Q: How can a small helical binder hold a site that mixes exposed aromatic rings with closely spaced positive and negative charges? The target is a bacterial cob(I)yrinic acid a,c-diamide adenosyltransferase.

Target sequence: MKGLIHIYCGDGKGKTSAALGLAVRAAGRGLKVQVVRFLKNDQSGEVAALVKIPGIRVTSCERSFGFSWNMNQEQKAEAAAYYTELFEKAWKMGGDQDVLVLDELCGAVDLGFVPEELVLAAIGRKPEHLEVVLTGRNPSRRLLELADYVTEMKMIRHPYENGIQARAGIEY

Starting binder, 65 residues: MTKEEFKKAAEELAKYADEIEEYLSGDDMYTLERIHNIMEDEEAMDDEELFEEAKRDLEYLKEFL

Predicted structure:
């Protein structure tokens, strides 16, 4: 069965949730799913639920690098090397999976932590069977051109004007 | 919100970034980096669509303060 390439992008909420919903559906049909999370360590509530689902493996960043404006050049190089290695390892291991979810990879590329050419080359040589799902707000034009499905989450309305605070289990 | 007001608010949010990091998704982390990049780029703030988007993002991220 030929695997396809999905991108969930845009400024609205739901990109990660949609990708993870696909992962759960696939696992429910006995497919093997690997979820790899960029730009974030393993503190979100969905990871605790996902690891309990047979057929789903979750790989997250094991380190927090903080924010780029607080990094010197050595720290930026270290972060880039780490995220690039995370991508390379995830891609290699993903060949043995049915579905590979690369959550926030588009953001990691845009911020310069993972080289775009590396990602494009890997996707261009994708194993035929592998379903690949990318998420991130601003995928490059070249990444968009490789995708079979592109879904944009557009923010139509947000309650920030009403003073709503972030709530555990909902916003994070 | 003016450019100066945006820059001041974005700088304030950046001061608390480490405190709120554990509550941010990867998308939120990316968005905060993007706001900071826009704050430091006068041409980015001249782009009406980009600046409006950045202002909305700033208001959203203040929910974590």
């Amino acid at each position: 069965m030929k695997g396809l390439i999905h991108i969930y992008c845009g400024d609205g909420k739901g990109k990660t949730s949609a990708a993870l919903g696909l992962a759960v559906r696939a696992a429910g049909r006995g497919l093997k799913v690997q979820v790899v999370r960029f730009l974030k360590n393993d503190q979100s509530g969905e990871v605790a639920a996902l690891v309990k689902i047979p057929g789903i493996r979750v790989t997250s960043c094991e380190r927090s690098f903080g924010f780029s404006w607080n990094m010197n050049q050595e720290q930026k190089a270290e972060a880039a090397a780490y995220y690039t290695e995370l991508f390379e390892k995830a891609w290699k291991m993903g060949g043995d999976q049915d579905v590979l979810v690369l959550d926030e990879l588009c953001g990691a590329v845009d911020l310069g932590f993972v080289p775009e050419e590396l990602v494009l080359a890997a996707i261009g040589r994708k194993p035929e069977h592998l379903e690949v799902v990318l998420t991130g707000r601003n995928p490059s034009r070249r990444l968009l051109e490789l995708a079979d499905y592109v879904t944009e989450m557009k923010m139509i309305r947000h309650p920030y004007e009403n003073g709503i605070q972030a709530r555990a289990g909902i916003e994070y | 919100m003016t450019k100066e007001e945006f820059k001041k608010a974005a700088e304030e949010l950046a001061k608390y970034a480490d405190e709120i990091e554990e509550y941010l998704s990867g998308d939120d982390m990316y968005t905060l980096e993007r706001i900071h990049n826009i704050m430091e780029d006068e041409e980015a703030m001249d782009d009406e669509e980009l600046f409006e988007e950045a202002k909305r993002d700033l208001e959203y991220l203040k929910e974590f303060l």

A: It has to cover the greasy surfaces while finding partners for any polar groups it buries. All structures and binding effects here are computed, and however plausible, they have not been measured.

Q: The first trial mutates the binder with A14I and F64Q. What happens?

A: A14 rests against the target's W69, and F64 against its A166. The pair is predicted to be neutral, so the starting design stays. I14 still meets W69, while Q64 hydrogen-bonds to the target's H158. A polar contact may be compensating for a lost nonpolar one.

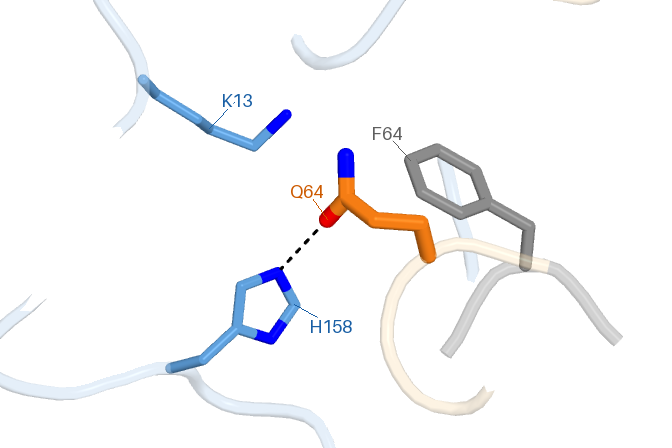
F64Q near the target's K13 and H158, with the old binder laid onto the new pose; the old side chain is gray, the new one orange and target residues blue. Here and below, any dashes link polar atoms that lie close in one sampled model; the text counts only contacts that most of the models share.

Q: What about D27N with Y30L?

A: D27 forms a salt bridge with the target's K15, though it lies near the acidic E104. Y30 lies against the target's G107, D110, L111 and R137, hydrogen-bonding to D110 and N138. The calculation strongly disfavors the pair, which is dropped. It yields no reliable placement of the binder. Losing the charge, the polar ring or both could be responsible.

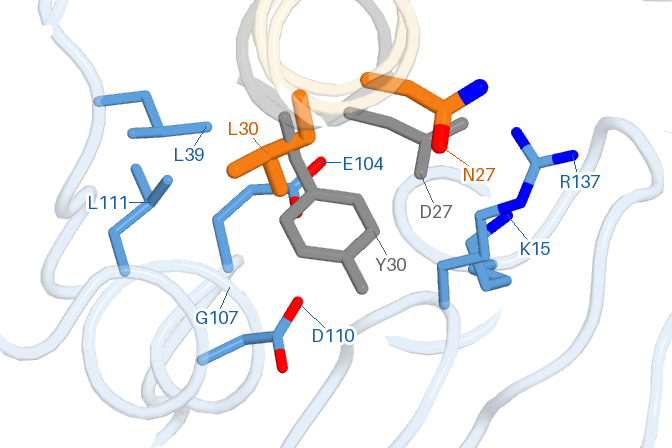
D27N and Y30L, with the target's K15, E104, D110, L111 and R137.

Q: And E53L alone?

A: E53 makes a salt bridge with the target's R137 but sits close to its negative D11. The mutation is a predicted gain and gives the best design so far. L53 has no consistent target contact, so the benefit may come from relieving repulsion with D11, while the binder's D57 remains available to R137.

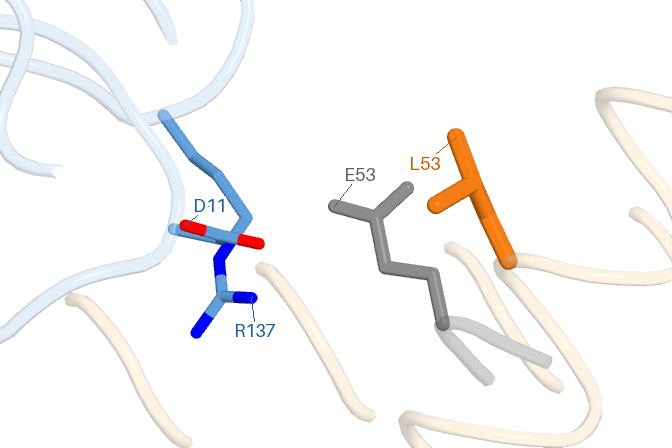
E53L beside the target's D11 and R137.

Q: Next come Y60T and E63T, in the same helix.

A: In the current model Y60 hydrogen-bonds to the target's R137 and touches its M155 and Y160; E63 also touches Y160. The variant ranks higher, and both mutations are carried forward. T60 nestles against the target's M155, H158 and Y160. T63 meets Y160 and Q165, with hydrogen bonds involving the backbone to Q165 and A166. Shorter side chains may let the helix settle closer to this loop, though this trial cannot divide the credit.

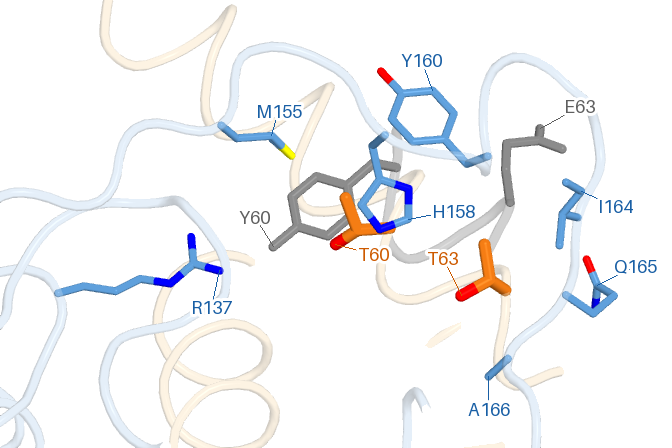
Y60T and E63T, with the target's M155, H158, Y160, Q165 and A166.

Q: How do Y23A, T31E and H36F fare together?

A: Y23 leans on the target's Y172, T31 hydrogen-bonds to its R137, and H36 contacts its W69. The result is a large predicted loss, and none is kept. The complex is too uncertain to read new contacts from. Three separate parts of the interface change at once, so no single mutation can be blamed.

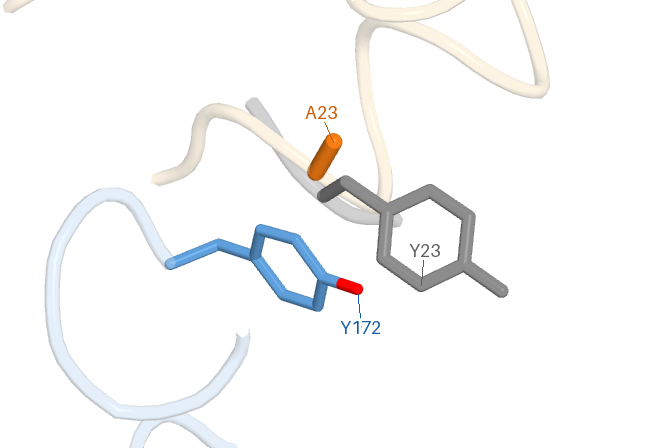
Y23A near the target's Y172, with the variant laid onto the earlier design's pose.

Q: What does D27N do alongside L32V?

A: D27 now bridges to the target's K15 and R137, and L32 lies against its F67 and W69. This variant ranks far lower than the best design so far, again without a trustworthy binding pose. Both trials with D27N end this way, suggesting that the negative charge matters. It is never changed alone, however, and the shorter valine could also leave the aromatic rings poorly covered.

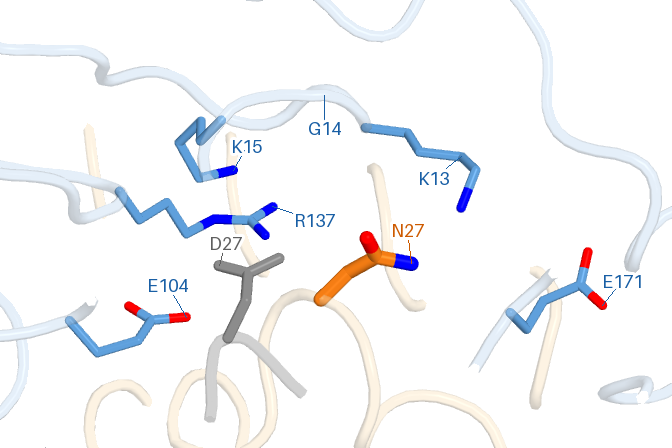
D27N among the target's K13, K15, E104 and R137.

Q: Suppose E22P is combined with L53E, restoring that glutamate?

A: E22 only grazes the target's K40, and L53 its D11. The calculation shows little difference, so the best design so far stands. P22 makes a backbone hydrogen bond to K40, and E53 regains both its R137 salt bridge and its proximity to D11. The proline may offset a cost, or leucine's advantage may depend on its surroundings.

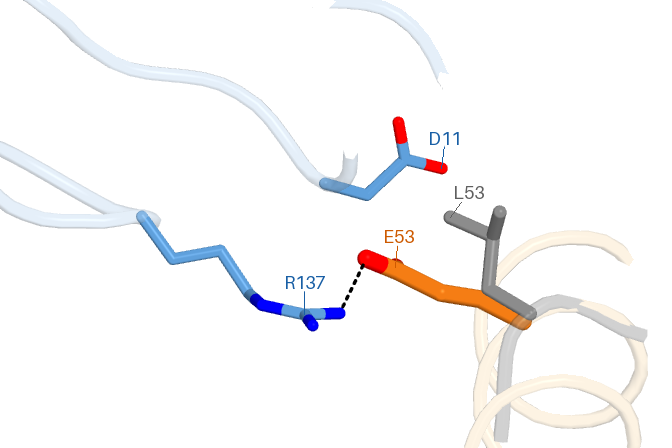
L53E with the target's D11 and R137.

Q: What follows from L24A, R34S and T63S?

A: L24 hydrogen-bonds through its backbone to the target's K40. R34 brushes the target's D110 and N138, and T63 sits against its Y160 and Q165. The set is predicted to be strongly deleterious and is discarded. A24 keeps the backbone bond, S34 has no lasting contact, and S63 loses Y160 and the hydrogen bond to Q165. Threonine's methyl group may help seat the helix, but the other mutations could contribute too.

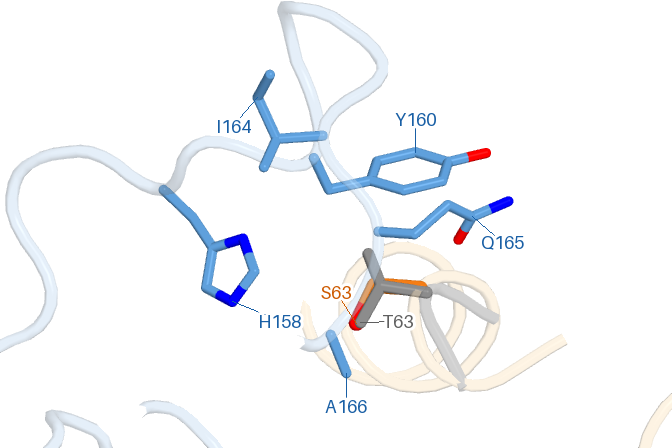
T63S near the target's Y160, Q165 and A166.

Q: And E59K with T60Y?

A: E59 touches the target's Y160, and T60 its M155, H158 and Y160. The pair ranks lower and is not kept. K59 still meets Y160, while Y60 gives up M155 and hydrogen-bonds to the target's K13. The binder's D27 also loses its salt bridge to R137. The larger ring may shift the fit, although the charge reversal at 59 is another candidate.

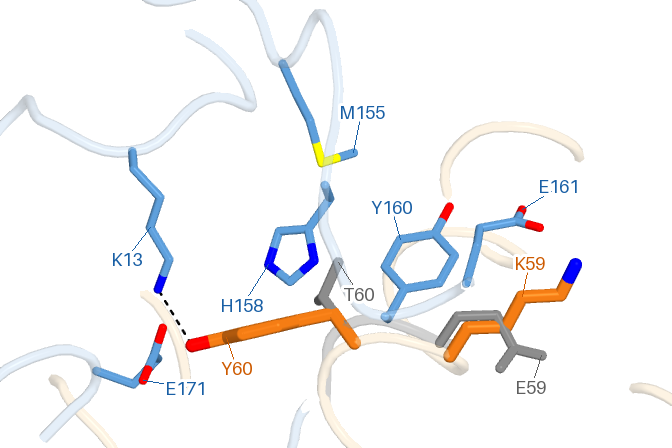
E59K and T60Y, with the target's K13, M155, H158 and Y160.

Q: What happens with Y23K, Y30H and R34I?

A: Y23 contacts the target's Y172, Y30 occupies the patch around its D110 and L111, and R34 skims its D110 and N138. The combination is favored by the calculation and becomes the best design so far. K23 keeps Y172. H30 retains G107, D110 and L111, including the D110 hydrogen bond, while I34 makes only glancing contact. Removing a positive charge near the target's R137 might help, but the contacts offer no clear explanation.

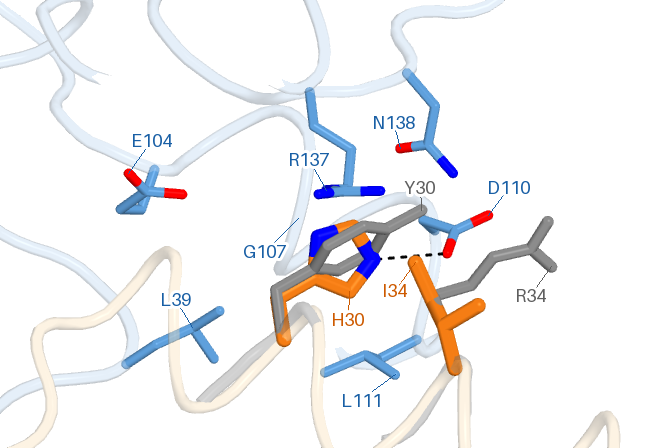
Y30H and R34I, with the target's D110, L111, R137 and N138.

Q: How about K23R and D57H?

A: K23 lies along the target's Y172, and D57 forms a salt bridge with its R137. This is a predicted loss, so both are left behind. R23 keeps the Y172 contact. H57 hydrogen-bonds to R137 and touches the target's D11 and M155, but a mostly neutral histidine is probably a poorer partner for arginine than aspartate is.

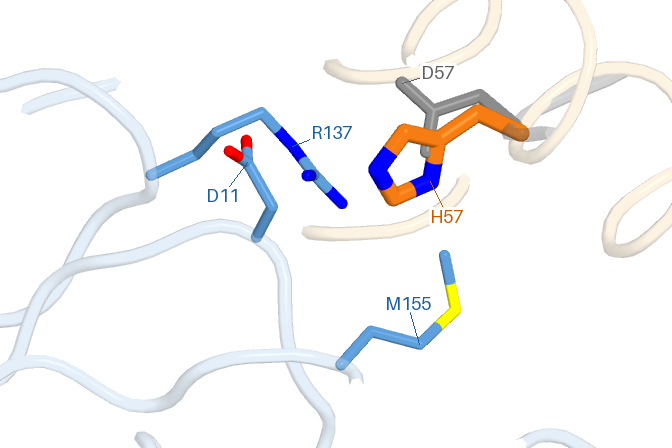
D57H beside the target's D11, R137 and M155.

Q: And E21P?

A: E21, in the first helix, hydrogen-bonds to the target's S64. The calculation disfavors the mutation, and glutamate stays. P21 loses that bond and scarcely reaches the target's K40, while the binder's A17 loses contact with W69. Proline lacks a backbone NH, so it may also distort the helix.

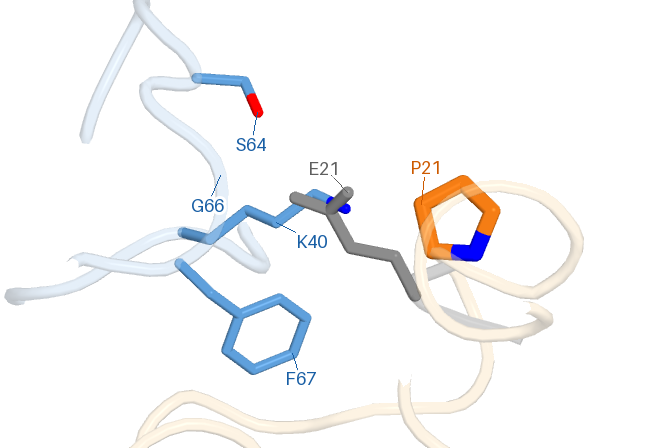
E21P with the target's K40, S64, G66 and F67.

Q: What if H30Y alone restores the tyrosine?

A: H30 sits against the target's G107, D110 and L111, hydrogen-bonding to D110. The swap is predicted to be neutral, and histidine is retained. Y30 adds contact with the target's R137 and a hydrogen bond to its N138 without a clear benefit. Either ring seems adequate, so the earlier gain probably owes more to Y23K, R34I or both.

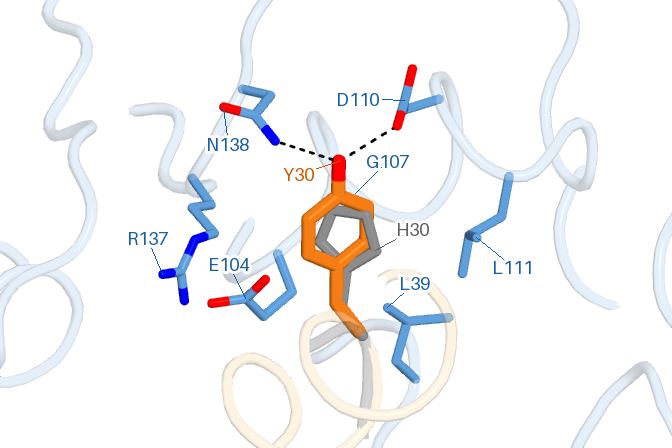
H30Y with the target's G107, D110, L111, R137 and N138.

Q: Now H30Y comes with T60Y and F64Q.

A: H30 holds the target's D110 patch, T60 meets its M155, H158 and Y160, and F64 now lies against its A166, E171 and Y172. A large loss is predicted, and the set is dropped. Y30 regains its wider contacts, and Y60 again trades M155 for K13. Q64 leaves its patch for the target's Y160 and the backbone of I164. Since H30Y alone is neutral, the cost probably lies at 60 and 64.

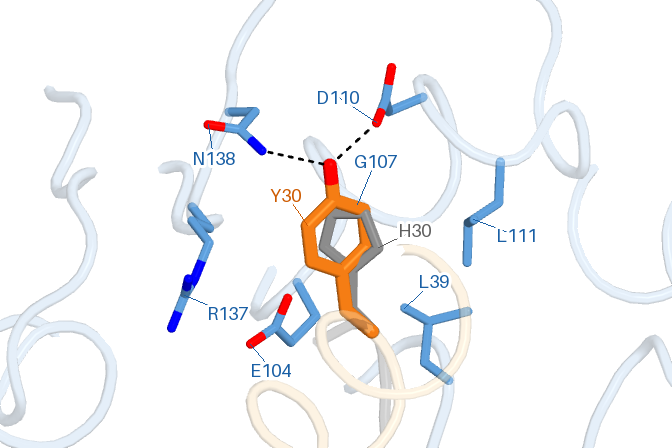
H30Y near the target's D110, L111, R137 and N138.

Q: What about just H30Y and T60Y?

A: The same histidine and threonine contacts are at stake, with F64 left in place. The variant ranks lower, though less severely, and is not kept. Y30 behaves as before, while Y60 bonds to the target's K13 and touches H158 but loses M155 and Y160. This points to T60Y as a cost, perhaps through a poorer fit to the loop. F64Q appears to add to it here, despite being tolerated alongside A14I in the starting design.

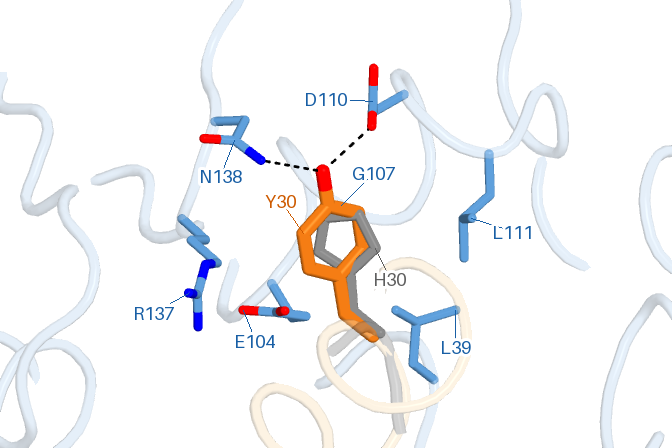
H30Y with the target's G107, D110, L111 and N138.

Q: How do A17L and D57P fare?

A: A17 tucks against the target's F67 and W69, and D57 pairs with its R137. They are strongly disfavored by the calculation and discarded. L17 still touches both rings, but the binder's A14 loses W69 and its E21 loses S64, hinting at crowding. P57 gives up the salt bridge and may kink its helix. Either could account for the drop.

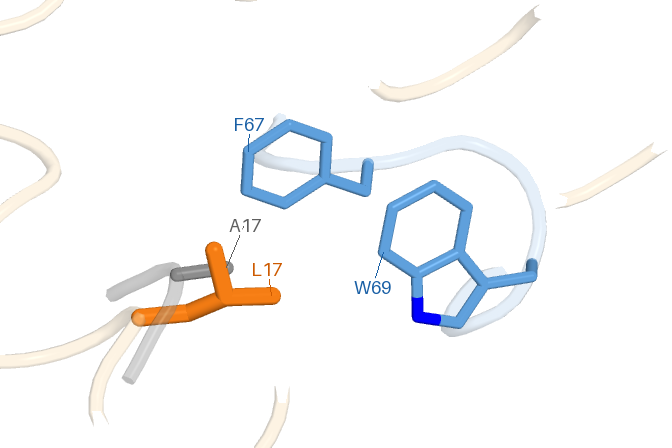
A17L against the target's F67 and W69.

Q: And F64V?

A: F64 spans the target's A166, E171 and Y172. The mutation is predicted to be deleterious, so phenylalanine stays. V64 reaches only A166, which suggests it is too short to cover this patch.

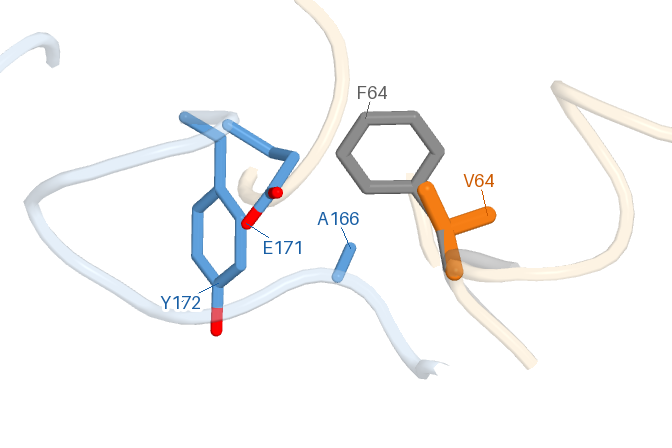
F64V with the target's A166, E171 and Y172.

Q: Which design is best overall?

A: The one carrying Y23K, Y30H, R34I, E53L, Y60T and E63T. It ranks far higher than the start, and its interface is predicted with confidence.

Final binder: MTKEEFKKAAEELAKYADEIEEKLSGDDMHTLEIIHNIMEDEEAMDDEELFELAKRDLETLKTFL

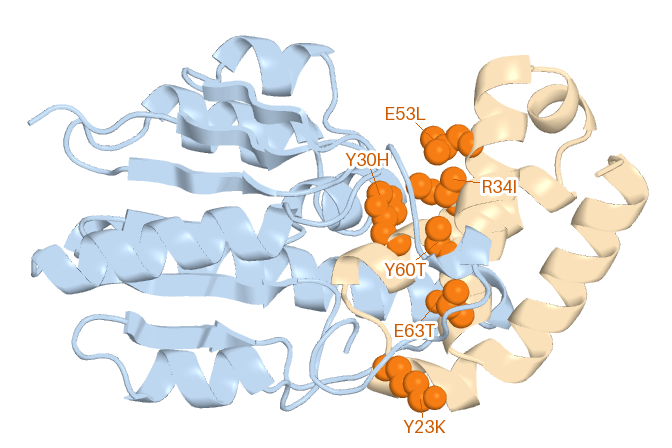
The final complex, with the target pale blue, the binder pale orange and side chains that differ from the start as orange spheres.

Q: What does this target want from a binder?

A: The predictions favor covering the target's F67 and W69 with the binder's small A14 and A17 and its larger M29, L32 and H36. Polar contacts flank that patch, from the binder's E21 to the target's S64 and from E33 to S68. Several of these binder positions are untested or never changed alone.

In the charged center, they favor aspartates at binder positions 27 and 57, facing the target's K15 and R137, with T31 also bonding to R137. Position 30 takes histidine or tyrosine, each a ring that can hydrogen-bond to the target's D110. More tentatively, position 53 suits an uncharged residue beside the target's D11.

Along the target's loop from M155 to Y172, the predictions favor compact threonines at binder positions 60 and 63 and a broad phenylalanine at 64. They argue against tyrosine at 60, valine at 64 and proline at 21 and, on evidence from combined mutations, against removing the negative charge at 27 or 57.